# Shaping an antibody Fv against a Bacillus group-specific protein

The starting design is an antibody Fv modelled against a group-specific protein from Bacillus, of which the sequence here may be a single domain.

Target: MEHLEKVNRPQNLDEFIQQRCIVAIDKKIEAQLFYKACMKAFGLTKVSFIGTRTFYKNLKNMGLVLKKSNNNKIYIFGLTLK

Starting design: VH: QVQLVQSGAEVKKPGSSVKVSCKASGGTSSSYAISWVRQAPGQGLEWMGWIFPKYDLINYAQKFQGRVIITADESSNTAYMELNSLKSEDTAVYYCAKFTATYIVVGGDDKLEFEFIWGQGTMVTVSS VL: DIVLTQTPLSLPVSLGDQASISCRSSQSISPSSPFIQLHWYLQKPGQSPKLLIYKISNRSSGVPDRFSGSGSGTDFTLKISRVEAEDLGVYFCSQFNFMKYMTFGAGTKLELK

This is the structural model for those sequences.
Amino acid sequence: MEHLEKVNRPQNLDEFIQQRCIVAIDKKIEAQLFYKACMKAFGLTKVSFIGTRTFYKNLKNMGLVLKKSNNNKIYIFGLTLK
Amino acid sequence: QVQLVQSGAEVKKPGSSVKVSCKASGGTSSSYAISWVRQAPGQGLEWMGWIFPKYDLINYAQKFQGRVIITADESSNTAYMELNSLKSEDTAVYYCAKFTATYIVVGGDDKLEFEFIWGQGTMVTVSS
Amino acid sequence: DIVLTQTPLSLPVSLGDQASISCRSSQSISPSSPFIQLHWYLQKPGQSPKLLIYKISNRSSGVPDRFSGSGSGTDFTLKISRVEAEDLGVYFCSQFNFMKYMTFGAGTKLELK
């Protein structure tokens, strides 16, 4: 039986979204902010996780919509952080 | 209660265009998306595209890319679907559908709100 | 795109029968996924489709409890415990990618013998 308290960290994007996000059609979040929150939740250093360009590509492959807004920032549509 | 009312039936010649309207009434939420789906006589449902007016997000089915234009007028709560270069194969009932969705995980329980409401359909007949 | 294969395409029944309709997807769909979702619609004769079951197993408002949805992975099932005349029509399974696209199965016509 486990005698050490396990860290209840999400292990992948699916778990992070389920545990730490609100998913709704009227939500959006800045992609940079989401990237930082995700890396923090995984307990990863910058070197351990691929940079923002590859991360955004992985989000798109997952089915999320990313678009650049009028303020030249990239937003992820359909979710936000809790 | 929300209702979607579509424009009336149309008869068109090959090569022309049709623009079908879809007006939402009874609801006041601006946080929704409008999907367009067609059904040829005796056939199944075929998704054409959708629009989320709040963020001006639009996506078209690959089959219709280049022929369909979906727009919305928020001031009148009306969405439009225009299909160009009509062929006899485009004879179908055209539906709009409104959806909203919110998913919240709270502890071990999911709170899920989902609504998907269809308009009455608009028959478009393309014949010589 | 995700392809949905429904079986059977026609399901003749007597009133009071149990009915079961299958939908197989070309890709796995998780019950917990917020992005790729499986839904069921009923289209009664002469009517527009109406949402019946959303996210595999949740009944839409006003849907009787004789309707149930289940499944995981690539295999999904809609069951009607006791068919009533008002249940006749065409049942469609549908895949919904939250912000991108939808696809539909070919439909299953529930009809009297």
């Amino acid at each position: 039986m486990e005698h050490l308290e396990k860290v209840n960290r999400p292990q992948n994007l699916d778990e992070f979204i389920q545990q730490r996000c609100i998913v709704a059609i009227d939500k959006k979040i800045e992609a940079q902010l989401f990237y930082k929150a995700c890396m923090k939740a995984f307990g990863l250093t910058k070197v351990s996780f691929i940079g923002t360009r590859t991360f955004y590509k992985n989000l798109k492959n997952m089915g999320l919509v990313l678009k650049k807004s009028n303020n030249n920032k990239i937003y992820i549509f359909g979710l936000t952080l809790k | 209660q929300v209702q979607l009312v579509q424009s009336g039936a149309e008869v068109k010649k090959p090569g022309s265009s049709v623009k079908v309207s879809c007006k939402a009434s009874g609801g006041t939420s601006s946080s929704y998306a409008i999907s367009w789906v067609r059904q040829a006589p005796g056939q199944g449902l075929e998704w054409m595209g959708w629009i989320f007016p709040k963020y001006d997000l639009i996506n078209y089915a690959q089959k219709f890319q280049g022929r369909v234009i979906i727009t919305a007028d928020e001031s009148s709560n009306t969405a439009y679907m225009e299909l160009n270069s009509l062929k006899s194969e485009d004879t179908a009932v055209y539906y709009c559908a409104k959806f909203t969705a919110t998913y919240i995980v709270v502890g071990g329980d999911d709170k899920l709100e989902f609504e998907f409401i269809w308009g009455q359909g608009t028959m478009v007949t393309v014949s010589s | 795109d995700i392809v949905l294969t429904q079986t059977p395409l026609s399901l003749p029944v007597s009133l009071g029968d149990q009915a079961s309709i299958s939908c197989r997807s070309s890709q796995s769909i998780s019950p917990s996924s917020p992005f790729i979702q499986l839904h069921w619609y009923l289209q009664k004769p002469g009517q527009s489709p109406k949402l019946l079951i959303y996210k595999i197993s949740n009944r839409s408002s006003g849907v009787p409890d004789r309707f149930s949805g289940s499944g995981s992975g690539t295999d999904f099932t809609l069951k009607i415990s006791r068919v009533e005349a008002e249940d006749l029509g065409v049942y469609f399974c549908s895949q919904f990618n939250f912000m991108k696209y939808m696809t539909f199965g070919a439909g299953t016509k529930l009809e009297l013998k």

Binder residues carry H: for the heavy chain or L: for the light chain, and target residues have no prefix. Numbering runs sequentially along each chain and follows no antibody scheme. All structures and binding outcomes here are computer predictions, not measurements.

CDR-H3 lies along a target strand and the loop after it, with backbone hydrogen bonds from H:Y103 to V23 and from H:A101 to I25. The rings of H:F52, H:F99 and L:F98 gather around I25, while H:S31 and H:Y55 meet D26. On the light chain, L:F35 rests against the hydrophobic I17, L64 and L79.

## 1. H:A101Q

This CDR-H3 mutation is expected to leave affinity about the same. Glutamine keeps the backbone bond to I25 and adds a hydrogen bond to the V23 backbone, but H:Y103 loses its own bond there. The exchange may simply cancel out, and the starting design remains the running best.

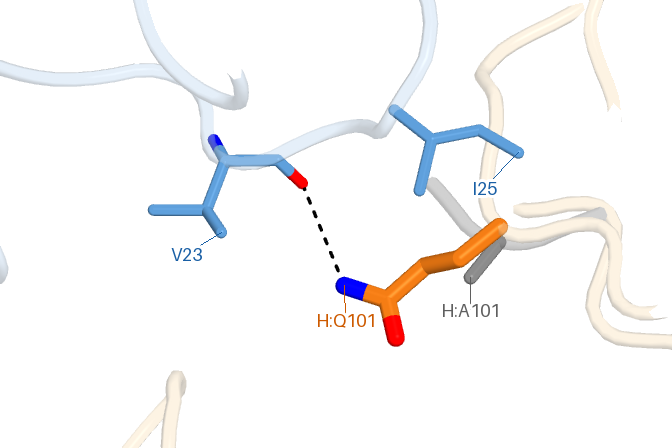
H:A101Q beside target V23 and I25, with the old side chain gray, the new one orange and target residues blue. Dashes in these pictures mark polar contacts in a single prediction; the text counts only contacts that most of the models share.

## 2. H:F52L

With leucine at this CDR-H2 position, the mutant is expected to be a stronger binder. Phenylalanine lies against I25 and D26, whereas leucine only grazes I25. Elsewhere, H:I104 picks up I22 and L:F98 picks up L64, so the benefit may come from a resettling of the interface. H:F52L is carried forward.

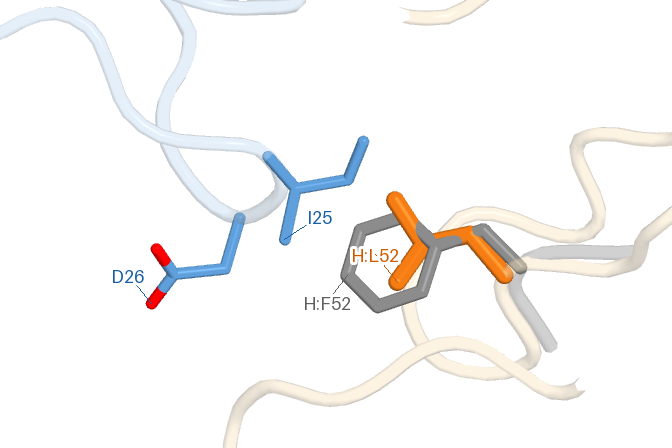
H:F52L with target I25 and D26.

## 3. H:Y55R + H:L57R + H:Y103R

The predicted effect of these arginines is strongly negative. In the running best, H:Y55 contacts D26, K28 and F77, H:L57 touches K67 and F77, and H:Y103 pairs with the V23 backbone. The mutant cannot be placed reliably, so its contacts are unknown. Positive charge near K28 and K67 could be unfavorable, but no single mutation can be blamed.

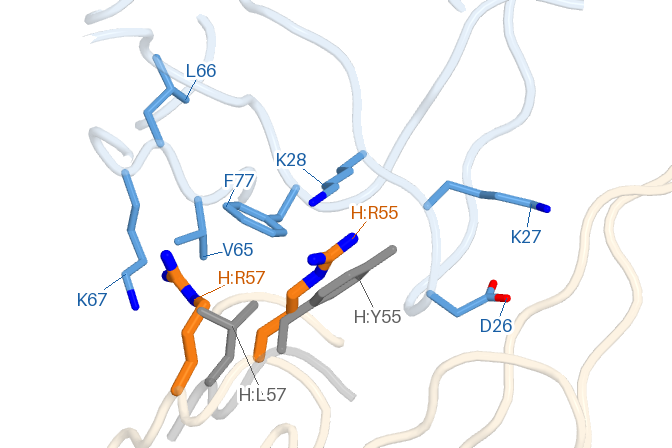
H:Y55R and H:L57R overlaid on the earlier design's pose, near target D26, K28, K67 and F77.

## 4. H:Y103R

Alone, this mutation is expected to reduce affinity. Arginine leans against I22, but the backbone bond to V23 disappears. Its neighbors suffer too: H:T102 leaves A24, H:I104 leaves I22, and H:V105 loses its bond to K82. A side chain can apparently matter by positioning a loop, even when the residue binds through its backbone.

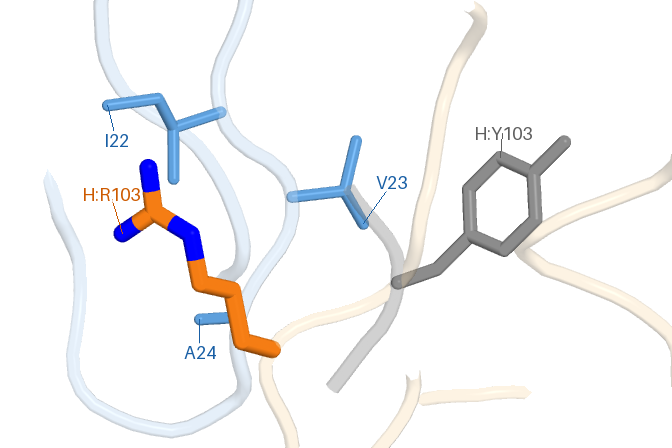
H:Y103R near target I22, V23 and A24, with the old binder overlaid on the new pose.

## 5. H:L52F + H:I104Y

Restoring phenylalanine while adding a CDR-H3 tyrosine is expected to enhance affinity. H:F52 touches D26, where leucine only brushed I25. H:Y104 lies against I22 as isoleucine did, and the backbones of H:Y55 and H:D56 gain hydrogen bonds to K67.

This mutant becomes the running best. It differs from the start only by H:I104Y, so the tyrosine accounts for the net predicted gain, perhaps because its broad ring covers I22 better.

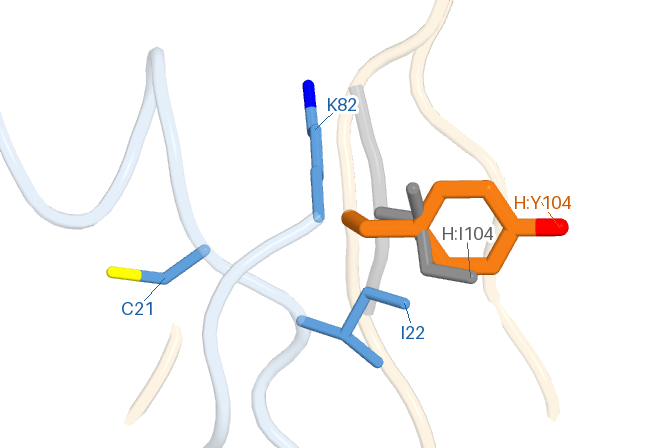
H:I104Y among target C21, I22 and K82.

## 6. H:Y55D

The predicted effect is roughly neutral. Tyrosine hydrogen-bonds to the D26 backbone and spreads across D26, K28 and F77. Aspartate keeps F77 and forms a salt bridge with K28, but the links to D26 and K67 go. The charge pair plausibly offsets those losses, and the running best keeps tyrosine.

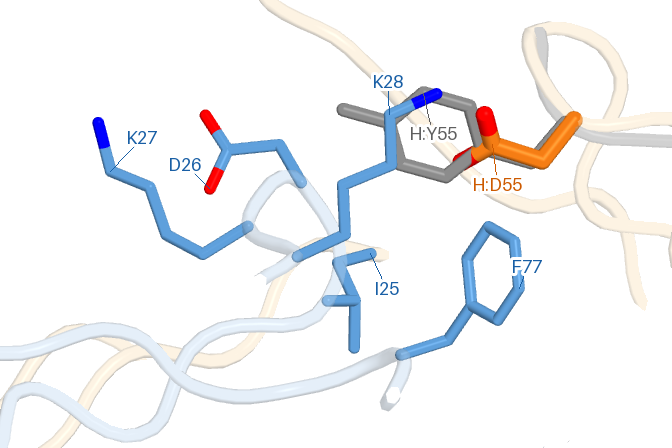
H:Y55D facing target D26, K28 and F77.

## 7. H:T102A

Trimming threonine to alanine is expected to make little difference to affinity. Either residue contacts A24, suggesting that a methyl group suffices here, although H:Y55 loses its backbone bond to K67. The mutation is not kept.

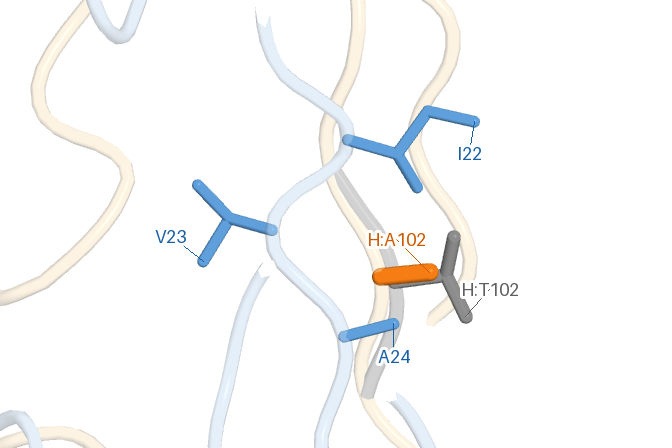
H:T102A alongside target I22, V23 and A24.

## 8. L:F35Y

This CDR-L1 mutant is expected to be a weaker binder. In the running best, phenylalanine nestles among I17, V23, M62 and L64, while tyrosine retains only I17 and M62. The added hydroxyl probably fits poorly in this nonpolar patch, since burying a polar group without a partner is costly.

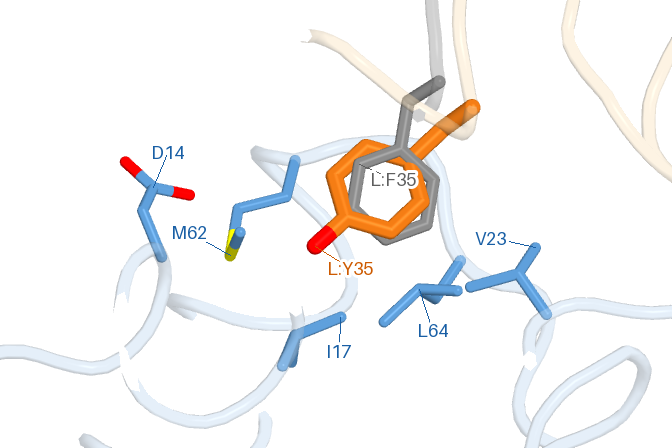
L:F35Y with target D14, I17, V23, M62 and L64.

## 9. L:P34Y

Replacing the neighboring proline has a negative predicted effect. Proline touches V23, and tyrosine extends to I17 and Q18 as well. Heavy-chain contacts shift meanwhile: H:S31 gains D26 and H:Y55 swaps its bond to K67 for one to K27, but H:W50 loses I25 and H:F52 loses D26. The larger ring, or the loss of proline's rigidity, may alter how the Fv sits.

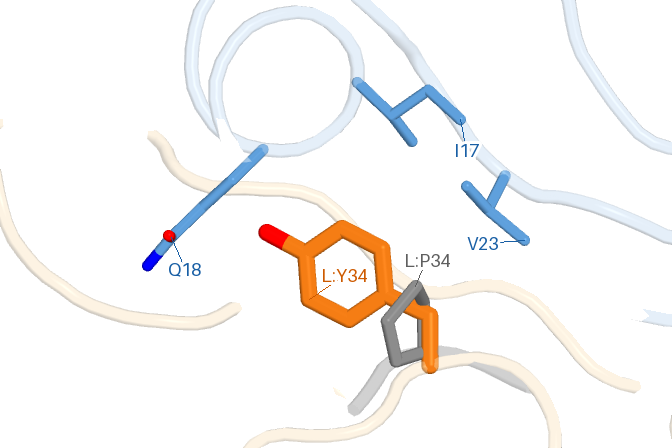
L:P34Y next to target I17, Q18 and V23.

## 10. H:Y55D + H:F99Y

Together these mutations are expected to reduce affinity. H:D55 again trades D26 for a salt bridge with K28. H:Y99 barely reaches I25, which phenylalanine sat against, and H:A101 loses its backbone bond to I25. Because H:Y55D alone is about neutral, suspicion falls on the new hydroxyl beside this hydrophobic residue.

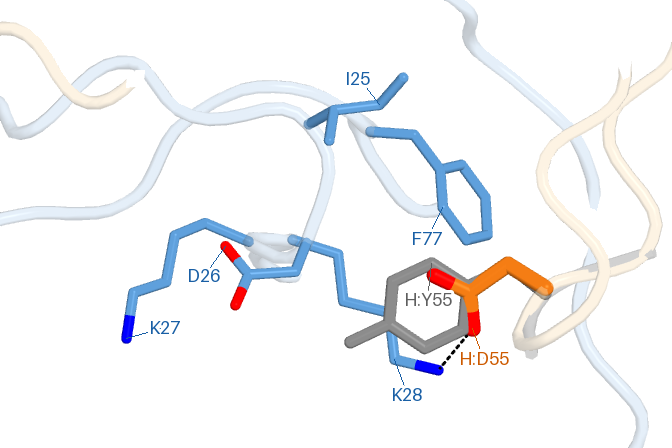
The H:Y55D site of this mutant, with target I25, D26, K28 and F77.

## 11. H:Y55D + H:F99Y + H:A101Q

This combination is expected to be a much weaker binder than the running best. H:D55 pairs with K28, H:Y99 contacts I25, and H:Q101 keeps alanine's backbone bond. However, H:W50, H:F52 and H:T102 lose I25, D26 and A24, respectively. The contacts do not fully explain so large a drop, but glutamine, tolerated in the starting design, seems costly in this company.

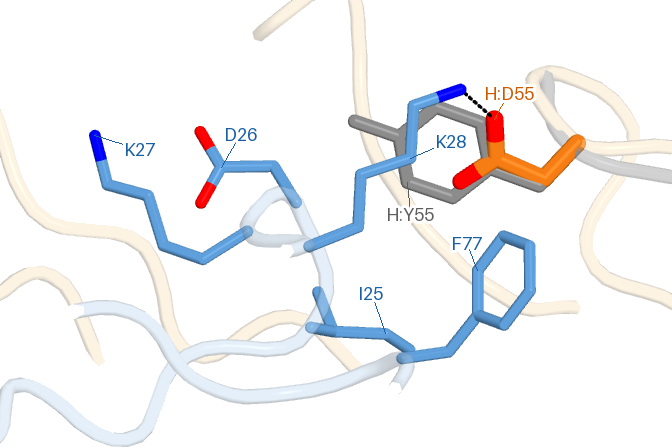
H:Y55D within the triple mutant, near target D26, K27, K28 and F77.

## 12. H:S31Y

A tyrosine at this CDR-H1 position is expected to reduce affinity sharply. Serine has no consistent target contact in the running best, and the mutant gives no dependable bound arrangement. Since serine touches D26 in related designs, one possibility is that there is no room for a ring.

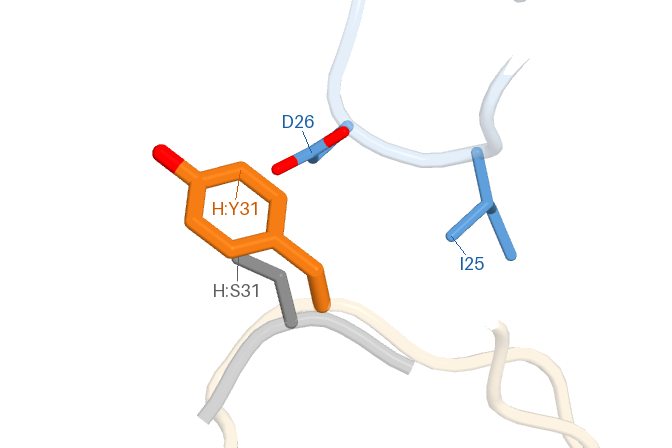
H:S31Y with target I25 and D26.

## 13. H:Y55W + H:T100V + L:S32K

The predicted effect of this trio is positive. Tryptophan keeps tyrosine's contacts with D26, K28 and F77, adds K27, and hydrogen-bonds to the I25 backbone, while H:K54 takes over the bond to the D26 backbone. H:V100, like threonine, only skims I25. L:K32 forms a backbone hydrogen bond to Q18, which serine hardly reached.

An indole may suit the long lysine stems and aromatic F77, but no mutant separates these contributions. All three mutations enter the running best.

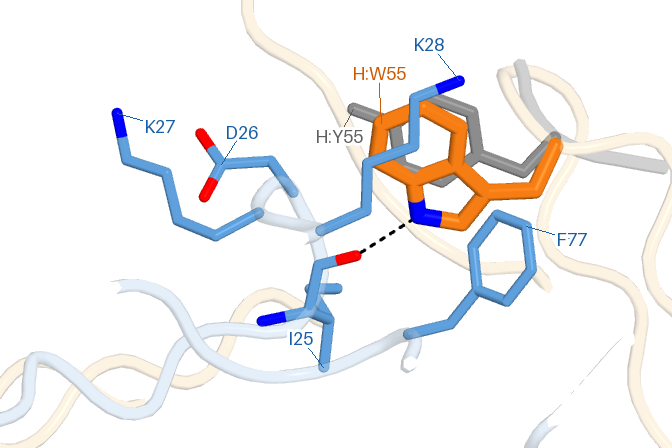
H:Y55W against target I25, D26, K27, K28 and F77.

## 14. H:F99Y

Made singly on the new running best, this mutation is expected to give a weaker binder. Both rings contact I25, so the contacts offer no explanation. The outcome agrees with mutant 10, suggesting that the site prefers a ring without a hydroxyl.

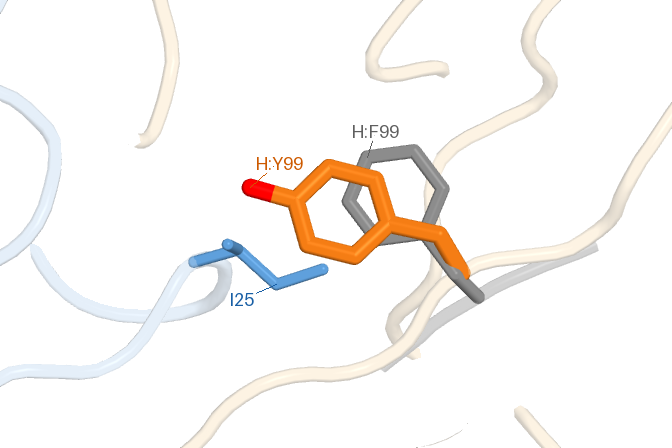
H:F99Y beside target I25.

## 15. H:A33H + H:Y104Q

This pair is expected to reduce affinity greatly. Histidine, like alanine, only brushes I25, while glutamine gives up tyrosine's hold on I22. CDR-H3 also loses its backbone bonds to V23 and I25 and its contact with A24. Losing the ring may loosen the loop, or histidine may crowd it, and neither mutation is kept.

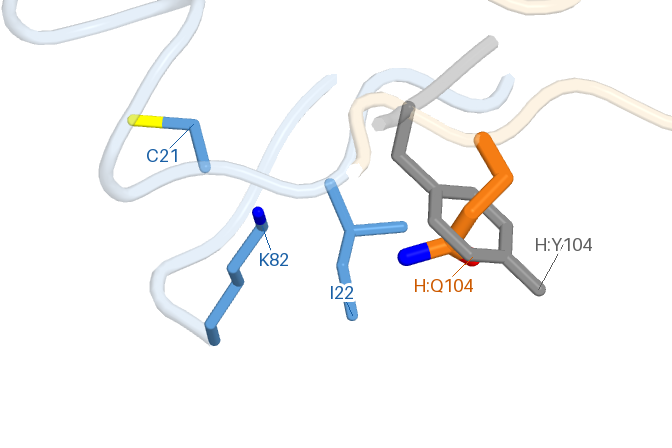
H:Y104Q near target C21, I22 and K82.

## The final design

The overall best is mutant 13, which differs from the start by H:Y55W + H:T100V + H:I104Y + L:S32K. It is expected to be a much stronger binder than the starting design, though confidence in its modelled interface is moderate.

Final sequence: VH: QVQLVQSGAEVKKPGSSVKVSCKASGGTSSSYAISWVRQAPGQGLEWMGWIFPKWDLINYAQKFQGRVIITADESSNTAYMELNSLKSEDTAVYYCAKFVATYYVVGGDDKLEFEFIWGQGTMVTVSS VL: DIVLTQTPLSLPVSLGDQASISCRSSQSISPKSPFIQLHWYLQKPGQSPKLLIYKISNRSSGVPDRFSGSGSGTDFTLKISRVEAEDLGVYFCSQFNFMKYMTFGAGTKLELK

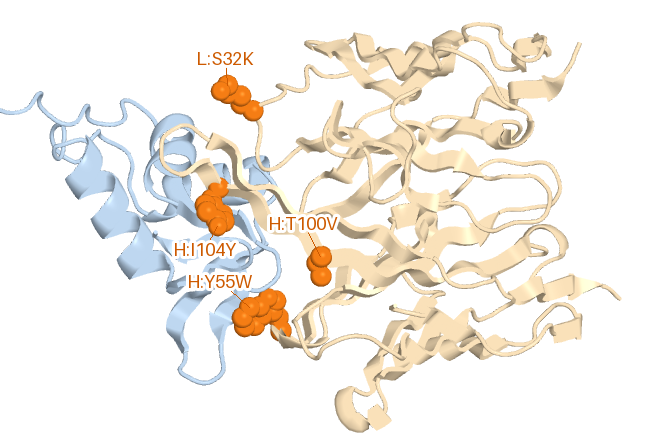
The final complex, with the target pale blue, the binder pale orange and side chains that differ from the start as orange spheres.

## What this target wants

The predictions favor a CDR-H3 whose backbone pairs with V23 and I25 through H:A101 and H:Y103, with tyrosine at H:104 against I22. Around the hydrophobic surface, they prefer phenylalanine to tyrosine at both H:99 and L:35, and proline to tyrosine at L:34. Tryptophan at H:55, spanning D26 to K28 and F77, is favored in combination with H:V100 and L:K32. There is some latitude: H:52 accepts leucine or phenylalanine, H:55 tolerates aspartate, and H:102 tolerates alanine.

They disfavor a bulky ring at H:31, arginine at H:103 (especially with more arginines in CDR-H2), and the pair H:A33H + H:Y104Q. They also caution against stacking H:A101Q on H:Y55D + H:F99Y, since a mutation that is neutral in one setting need not stay neutral in another.